User: The target is a bacterial Activator of Hsp90 ATPase homologue 1/2-like C-terminal domain-containing protein.

Target sequence: MNKAAENAKVEPFVISRTFDAPRELVFKVFTDPEHMKHWWGPKGFKVIAAEMDLRPGGTFHYGMQAPDGSTMWGRFVYREISAPDRVVFISSFSDAEGGLTRHPMAPGWPMEMLTVFAFEEIDDGRTKLNVTSSAYNASDEEIATFEKGYPSMTQGWGGTLEQLGTYLASVQKP

Starting minibinder sequence: MKKKISEDEREAIELLEAMREMEKAMKMREILKKELEKSPDSEIREELEEMLEEVEEEMEELLKKIYVFLPALQ

In silico complex, binder last:
Amino acid sequence: MNKAAENAKVEPFVISRTFDAPRELVFKVFTDPEHMKHWWGPKGFKVIAAEMDLRPGGTFHYGMQAPDGSTMWGRFVYREISAPDRVVFISSFSDAEGGLTRHPMAPGWPMEMLTVFAFEEIDDGRTKLNVTSSAYNASDEEIATFEKGYPSMTQGWGGTLEQLGTYLASVQKP
Amino acid sequence: MKKKISEDEREAIELLEAMREMEKAMKMREILKKELEKSPDSEIREELEEMLEEVEEEMEELLKKIYVFLPALQ
Repeated sequence: MNKAAENAKVEPFVISRTFDAPRELVFKVFTDPEHMKHWWGPKGFKVIAAEMDLRPGGTFHYGMQAPDGSTMWGRFVYREISAPDRVVFISSFSDAEGGLTRHPMAPGWPMEMLTVFAFEEIDDGRTKLNVTSSAYNASDEEIATFEKGYPSMTQGWGGTLEQLGTYLASVQKP
Repeated sequence: MKKKISEDEREAIELLEAMREMEKAMKMREILKKELEKSPDSEIREELEEMLEEVEEEMEELLKKIYVFLPALQ
């Protein structure tokens, strides 16, 4: 059937934010686990593990602990790392050992997503981040479920990127 | 034992509660689907279909509240 028409129906998730920090610093805090553990994840969650092998085919494996003590895990498998311009990876939930898992609460959610962090220098000392995410290797049903989740993803990414803005300000203090 | 929680921690707890409700709804949906497969009787079938529709509506409302947590936040 017409693949071009089917592809045209699928719009990726997109969120953009501007930070008062140079592009090289913003890229660094996305690609260094010692930085990421201070801001990564939903508000109120604590990063309890962060292991990063920053290369194509390498992984970033992380664990988060909620206030009730429960844990959730995720991973990136890197596809492209072009410093300080962009990072491309396949993201998913994982178990504590780094194995691929589904979303524990949404079995129709795609198992994997293709995500792009793109860093644009706007002017001296400021960076625009574009985050793009698409269901990867997913059924039509999983794609539809993913699209219904865009308002949720905006809220979740919004909270995480707010934490990033706060963190960037803290590490730039004289 | 910490009694004080931040606003961020309160939001995380509310998210976890929504995720727990989603899990319950997903299990109920599965149960109702299996009962529909077993029971072609029109009297029971209509009631099960109404229950299934209600559960699926609840799931859609819960999804609006659920942050897509790692990678679901992405």

Model: Every structure and every change in binding described here is a prediction, not a measurement.

User: What happens on mutating the binder's phenylalanine 69 to alanine, in its second helix?

Model: Predicted affinity is about the same. The starting design has no reliable placement on the target, so there are no dependable contacts to compare, and the small Ala69 only grazes the target's Pro42. The start remains the best design so far.

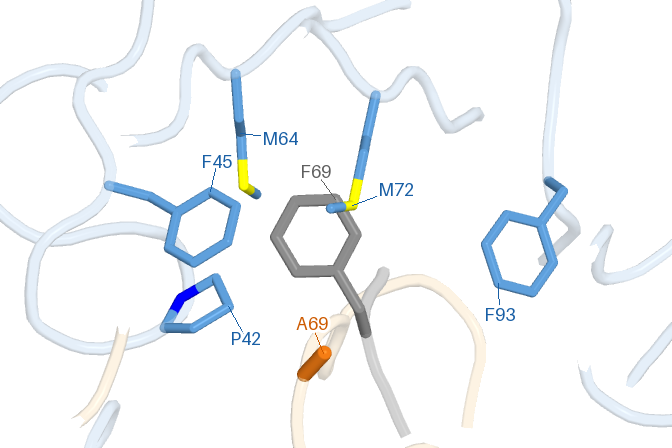
Phenylalanine 69 to alanine, with the old side chain gray, the new one orange and target residues, including Pro42, Phe45 and Phe93, blue. The close-ups each come from a single predicted structure, whose polar contacts are dashed; only those that persist from model to model count as bonds in the text.

User: What about tyrosine 67 to asparagine with phenylalanine 69 to isoleucine?

Model: The pair makes little difference to predicted binding. Two aromatic rings on the second helix give way to a polar amide and a branched hydrocarbon, but the binder's position stays uncertain. Neither is kept.

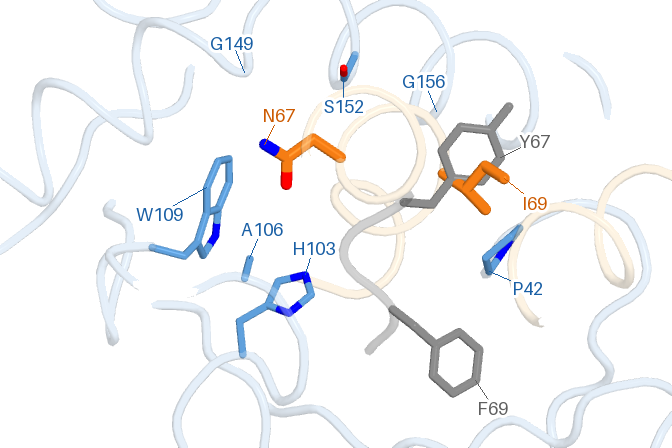
Tyrosine 67 to asparagine and phenylalanine 69 to isoleucine, with the old binder overlaid on the new pose and target Pro42, Trp109 and Ser152 drawn.

User: And leucine 63 to glutamate with isoleucine 66 to leucine, on the same helix?

Model: The score rates this about level with the start. One mutation adds a charge and the other reshapes a hydrophobic side chain, without yielding a trustworthy pose. Both are dropped.

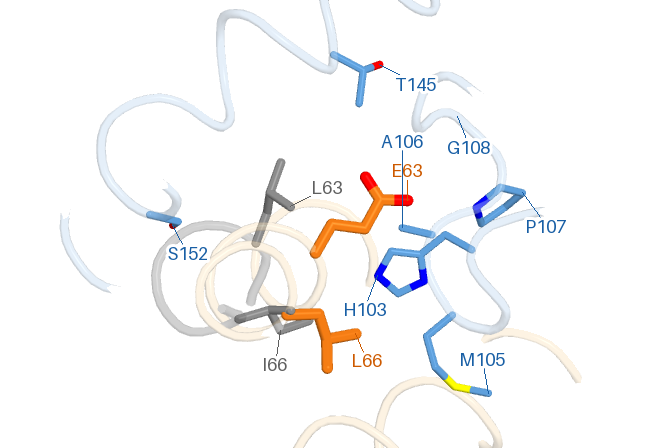
Leucine 63 to glutamate and isoleucine 66 to leucine, with target His103, Met105 and Ala106.

User: How does proline 71 to lysine fare?

Model: It is predicted to impair binding, and is discarded. A rigid ring near the end of the second helix becomes a flexible, charged chain. Neither version docks convincingly, so contacts cannot explain the drop.

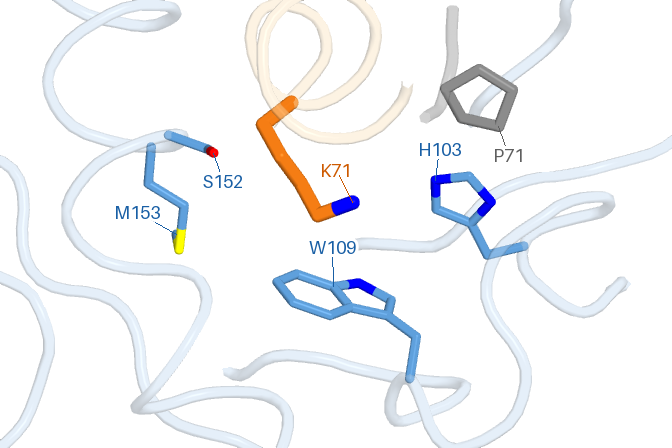
Proline 71 to lysine, with the old binder overlaid on the new pose and target Trp109, Ser152 and Met153 drawn.

User: Suppose we change methionine 19 to alanine and leucine 70 to valine.

Model: Predicted affinity hardly moves. This trims one hydrophobic side chain on each helix, and the placement remains unresolved, so it says little about either position. The start still stands.

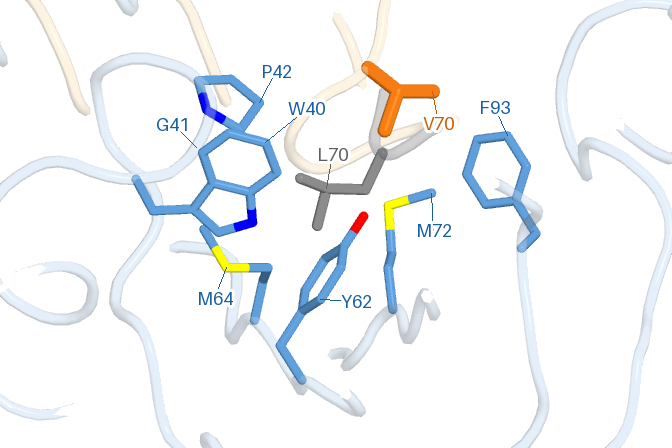
Leucine 70 to valine, with target Trp40, Pro42, Met64 and Phe93.

User: What does arginine 20 to tyrosine do, together with isoleucine 66 to valine?

Model: The result is about even by the score. Trading a charge for a ring on the first helix and shortening a side chain on the second still gives no dependable pose. Neither carries forward.

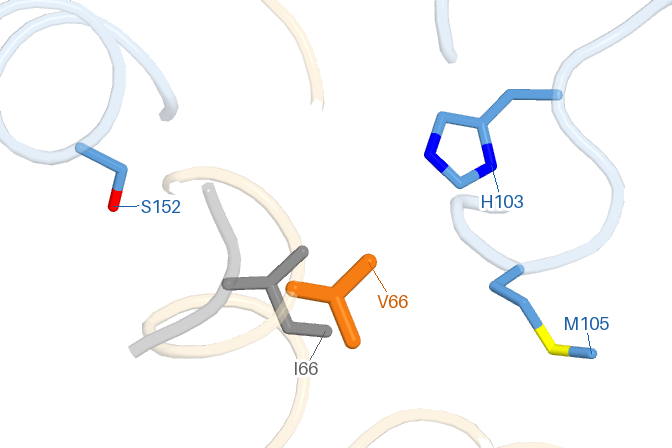
Isoleucine 66 to valine, with target His103, Met105 and Ser152.

User: How about tyrosine 67 to phenylalanine with alanine 72 to leucine?

Model: Predicted affinity is higher, and this becomes the best design so far. The second helix now has a defined seat. The binder's Phe67 lies against the target's Trp109, Thr145, Lys148 and Gly149. Its Leu72 fits between the target's loop residues Trp40, Gly41 and Pro42 and helix residues Gly156, Trp157 and Thr160. Glycines leave room and tryptophans offer nonpolar surface, which plausibly suits leucine better than the short alanine. This step alone cannot divide the credit between the mutations.

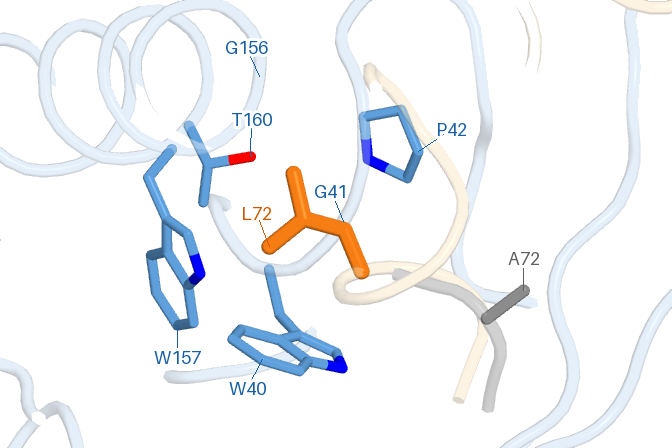
Alanine 72 to leucine, with the old binder overlaid on the new pose and target Trp40, Pro42, Trp157 and Thr160 drawn.

User: On that design, what comes of leucine 15 to tyrosine, in the first helix?

Model: It is predicted to improve binding greatly, making a new best design so far. Leu15 rested on the target's Phe45. Tyr15 keeps that contact and adds a hydrogen bond to the target's His103, which a leucine side chain cannot make. That combination of ring and hydroxyl probably explains the gain.

Elsewhere, the binder's Pro71 gains contact with the target's Trp157. The binder's Met26 and Leu70 leave the target's Pro107 and Ala106, respectively, and its Gln74 loses a hydrogen bond to the target's Pro110 backbone.

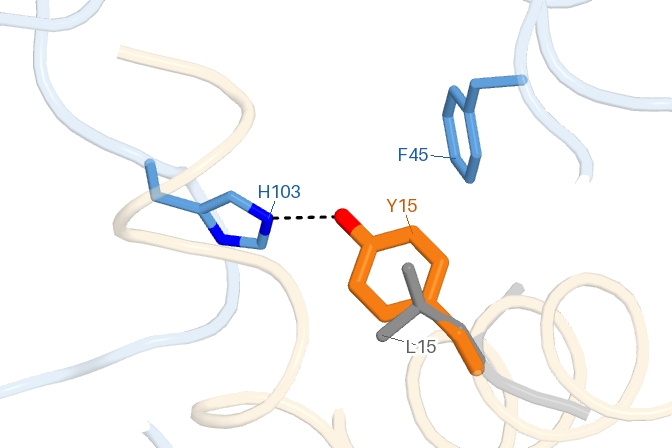
Leucine 15 to tyrosine, with target Phe45 and His103.

User: And methionine 28 to arginine, further along that helix?

Model: Predicted binding is essentially unchanged. Neither side chain makes lasting contact with the target, which is probably why the added charge matters so little. Met28 stays.

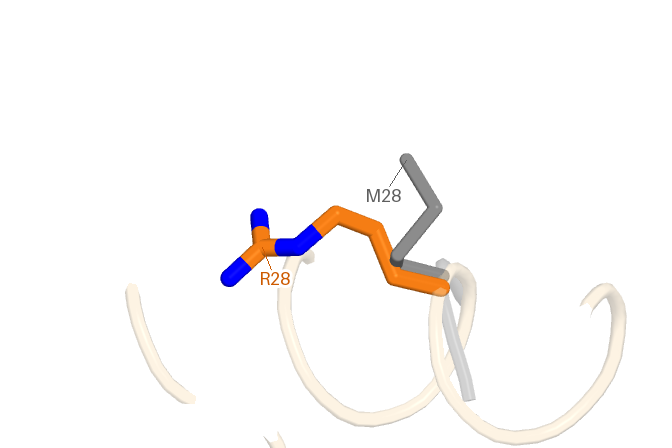
Methionine 28 to arginine, with no target residue near enough to draw.

User: What follows from valine 68 to alanine with phenylalanine 69 to proline?

Model: The pair is far inferior by the score and is rejected. The binder's Val68 sat against the target's Ser152 and Gln155, and its Phe69 against Pro42 and Phe45. After the mutations, the pose is no longer reliable. Both remove nonpolar surface, and proline may also distort the helix because it lacks a backbone amide hydrogen. Either mutation could be responsible.

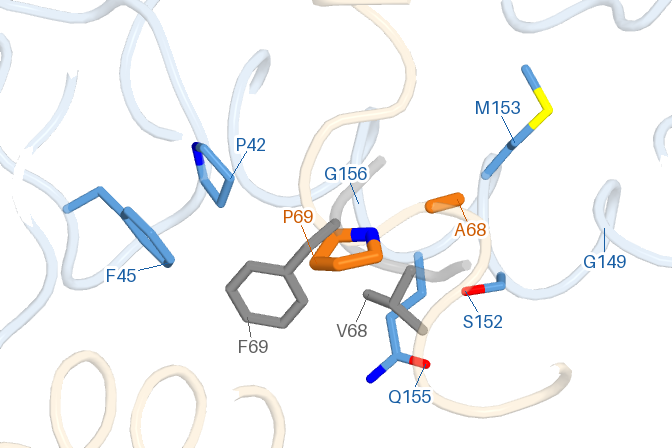
Valine 68 to alanine and phenylalanine 69 to proline, with target Pro42, Phe45, Ser152 and Gln155.

User: What about glutamate 11 to phenylalanine with isoleucine 13 to methionine, in the first helix?

Model: Together they are predicted to improve binding, and both join the best design so far. Glu11 only brushed the target's Lys43, whereas Phe11 packs against it, plausibly using lysine's hydrocarbon stem. Ile13 had no consistent partner, while the longer Met13 reaches the target's Pro67. The binder's Pro71 also gains the target's Trp109, though its Leu73 loses the target's Met72. Broader nonpolar contact may explain the gain, but neither mutation is tested alone.

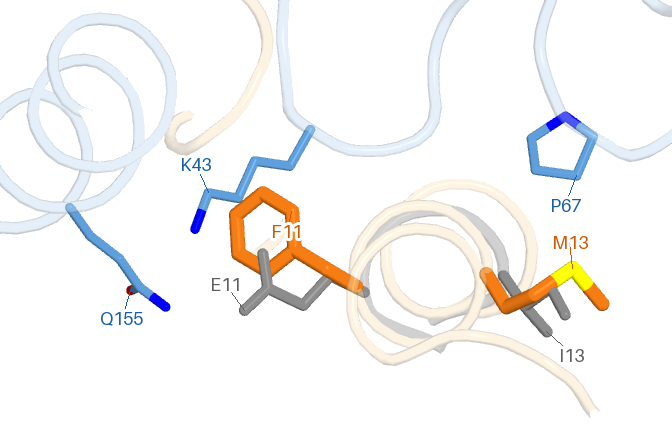
Glutamate 11 to phenylalanine and isoleucine 13 to methionine, with target Lys43 and Pro67.

User: How do leucine 63 to methionine and leucine 73 to glutamate fare?

Model: Predicted affinity is much lower, so neither is kept. Met63 touches the target's Ala106 just as Leu63 did. Leu73, however, nestled among the target's Pro42, Phe45, Met64 and Phe93. Glu73 retains only Phe93 of these, adding the target's Met72 and a hydrogen bond to its Trp73 backbone. A charge in this hydrophobic patch is the likelier culprit, although the mutations come together.

The binder's Tyr15 and Gln74 also lose hydrogen bonds to the target's His103 and Ser91 backbone, and its Phe11 leaves Lys43. New salt bridges from the binder's Arg20 and Glu60 to the target's Asp68 and Lys148 apparently do not compensate.

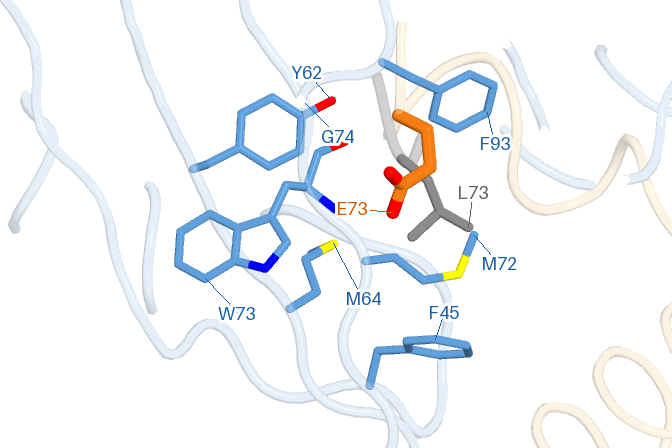
Leucine 73 to glutamate, with target Phe45, Met64, Met72, Trp73 and Phe93.

User: What does phenylalanine 67 to glutamate do?

Model: It leaves predicted affinity about where it was, and Phe67 stays. Glu67 still touches the target's Trp109 but gives up Thr145 and Gly149. Other contacts reshuffle: the binder's Ile66 gains the target's Met105, for example, and its Leu73 trades Phe93 for Met72. The ring at 67 seems dispensable here, suggesting, without proving, that Leu72 mattered more when the two arrived together.

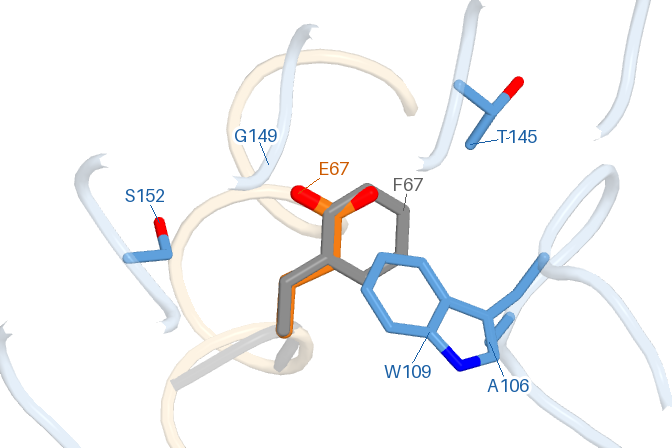
Phenylalanine 67 to glutamate, with target Trp109, Thr145 and Gly149.

User: And phenylalanine 69 to valine with leucine 70 to tyrosine?

Model: These are predicted to impair binding severely and are set aside. The pose shifts, and Val69 has no stable contact where Phe69 met the target's Pro42 and Phe45. Leu70 lay against the target's Phe93, His103 and Trp109. Tyr70 instead lands on Trp40, Gly41, Pro42 and Thr160, hydrogen bonding to the last. The binder's Tyr15 loses its bond to the target's His103.

Lost bulk at 69, added bulk at 70, or both may upset the fit. Earlier mutations at these positions were probably neutral because there was no settled interface to disturb.

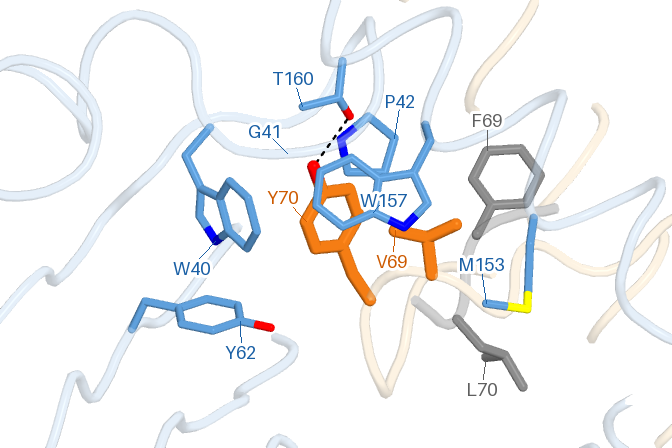
Phenylalanine 69 to valine and leucine 70 to tyrosine, with target Trp40, Pro42 and Thr160.

User: What about leucine 73 to arginine on its own?

Model: It is far inferior by the score, so Leu73 stays. Arg73 abandons the target's Pro42, Phe45, Met64 and Phe93 and finds no lasting partner. The binder shifts, with its Phe67, Val68 and Phe69 losing the target's Thr145, Gln155 and Phe45, respectively. Taken with the glutamate result, this suggests the patch disfavors charge of either sign.

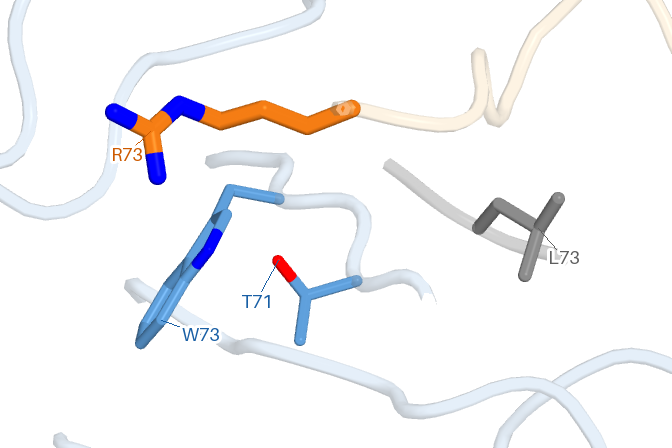
Leucine 73 to arginine, with the old binder overlaid on the new pose and target Thr71 and Trp73 drawn.

User: Which design is best overall, and what does this target want?

Model: The best carries Phe11, Met13, Tyr15, Phe67 and Leu72. Its predicted affinity is far higher than the start's, and its modelled interface is confident.

Final sequence: MKKKISEDERFAMEYLEAMREMEKAMKMREILKKELEKSPDSEIREELEEMLEEVEEEMEELLKKIFVFLPLLQ

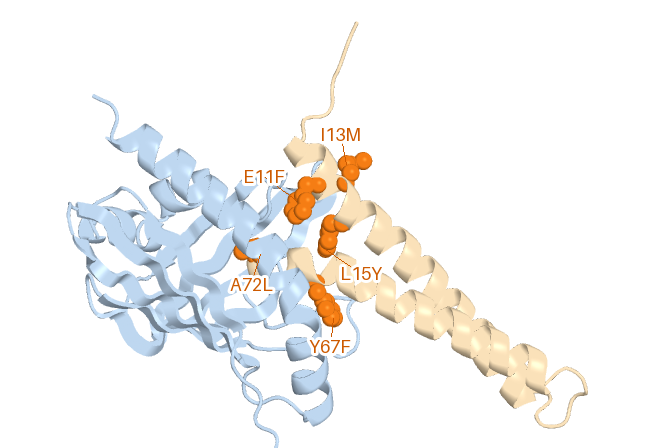
The final complex, with the target pale blue, the binder pale orange and side chains that differ from the start as orange spheres.

The predictions favor a hydrophobic cluster at the end of the binder's second helix. Leu72 fits between the target's Trp40 and Trp157, and Leu73 covers its Phe45, Met64 and Phe93. The binder's Val68, Phe69, Leu70 and Pro71 complete the cluster, though their individual contributions are less certain. Just beyond it, the binder's Gln74 hydrogen bonds to the target's Tyr62, Ser91 and Trp109.

On the first helix, they favor tyrosine at 15, whose ring meets the target's Phe45 while it hydrogen bonds to His103. Nonpolar side chains at 11 and 13, reaching the target's Lys43 and Pro67, are favored as a pair.

Binder positions 28 and 67 appear to tolerate charge. The predictions argue against charge at 73, lysine at 71 in the starting design, and the paired mutations that replace Phe69 while shrinking Val68 or enlarging Leu70.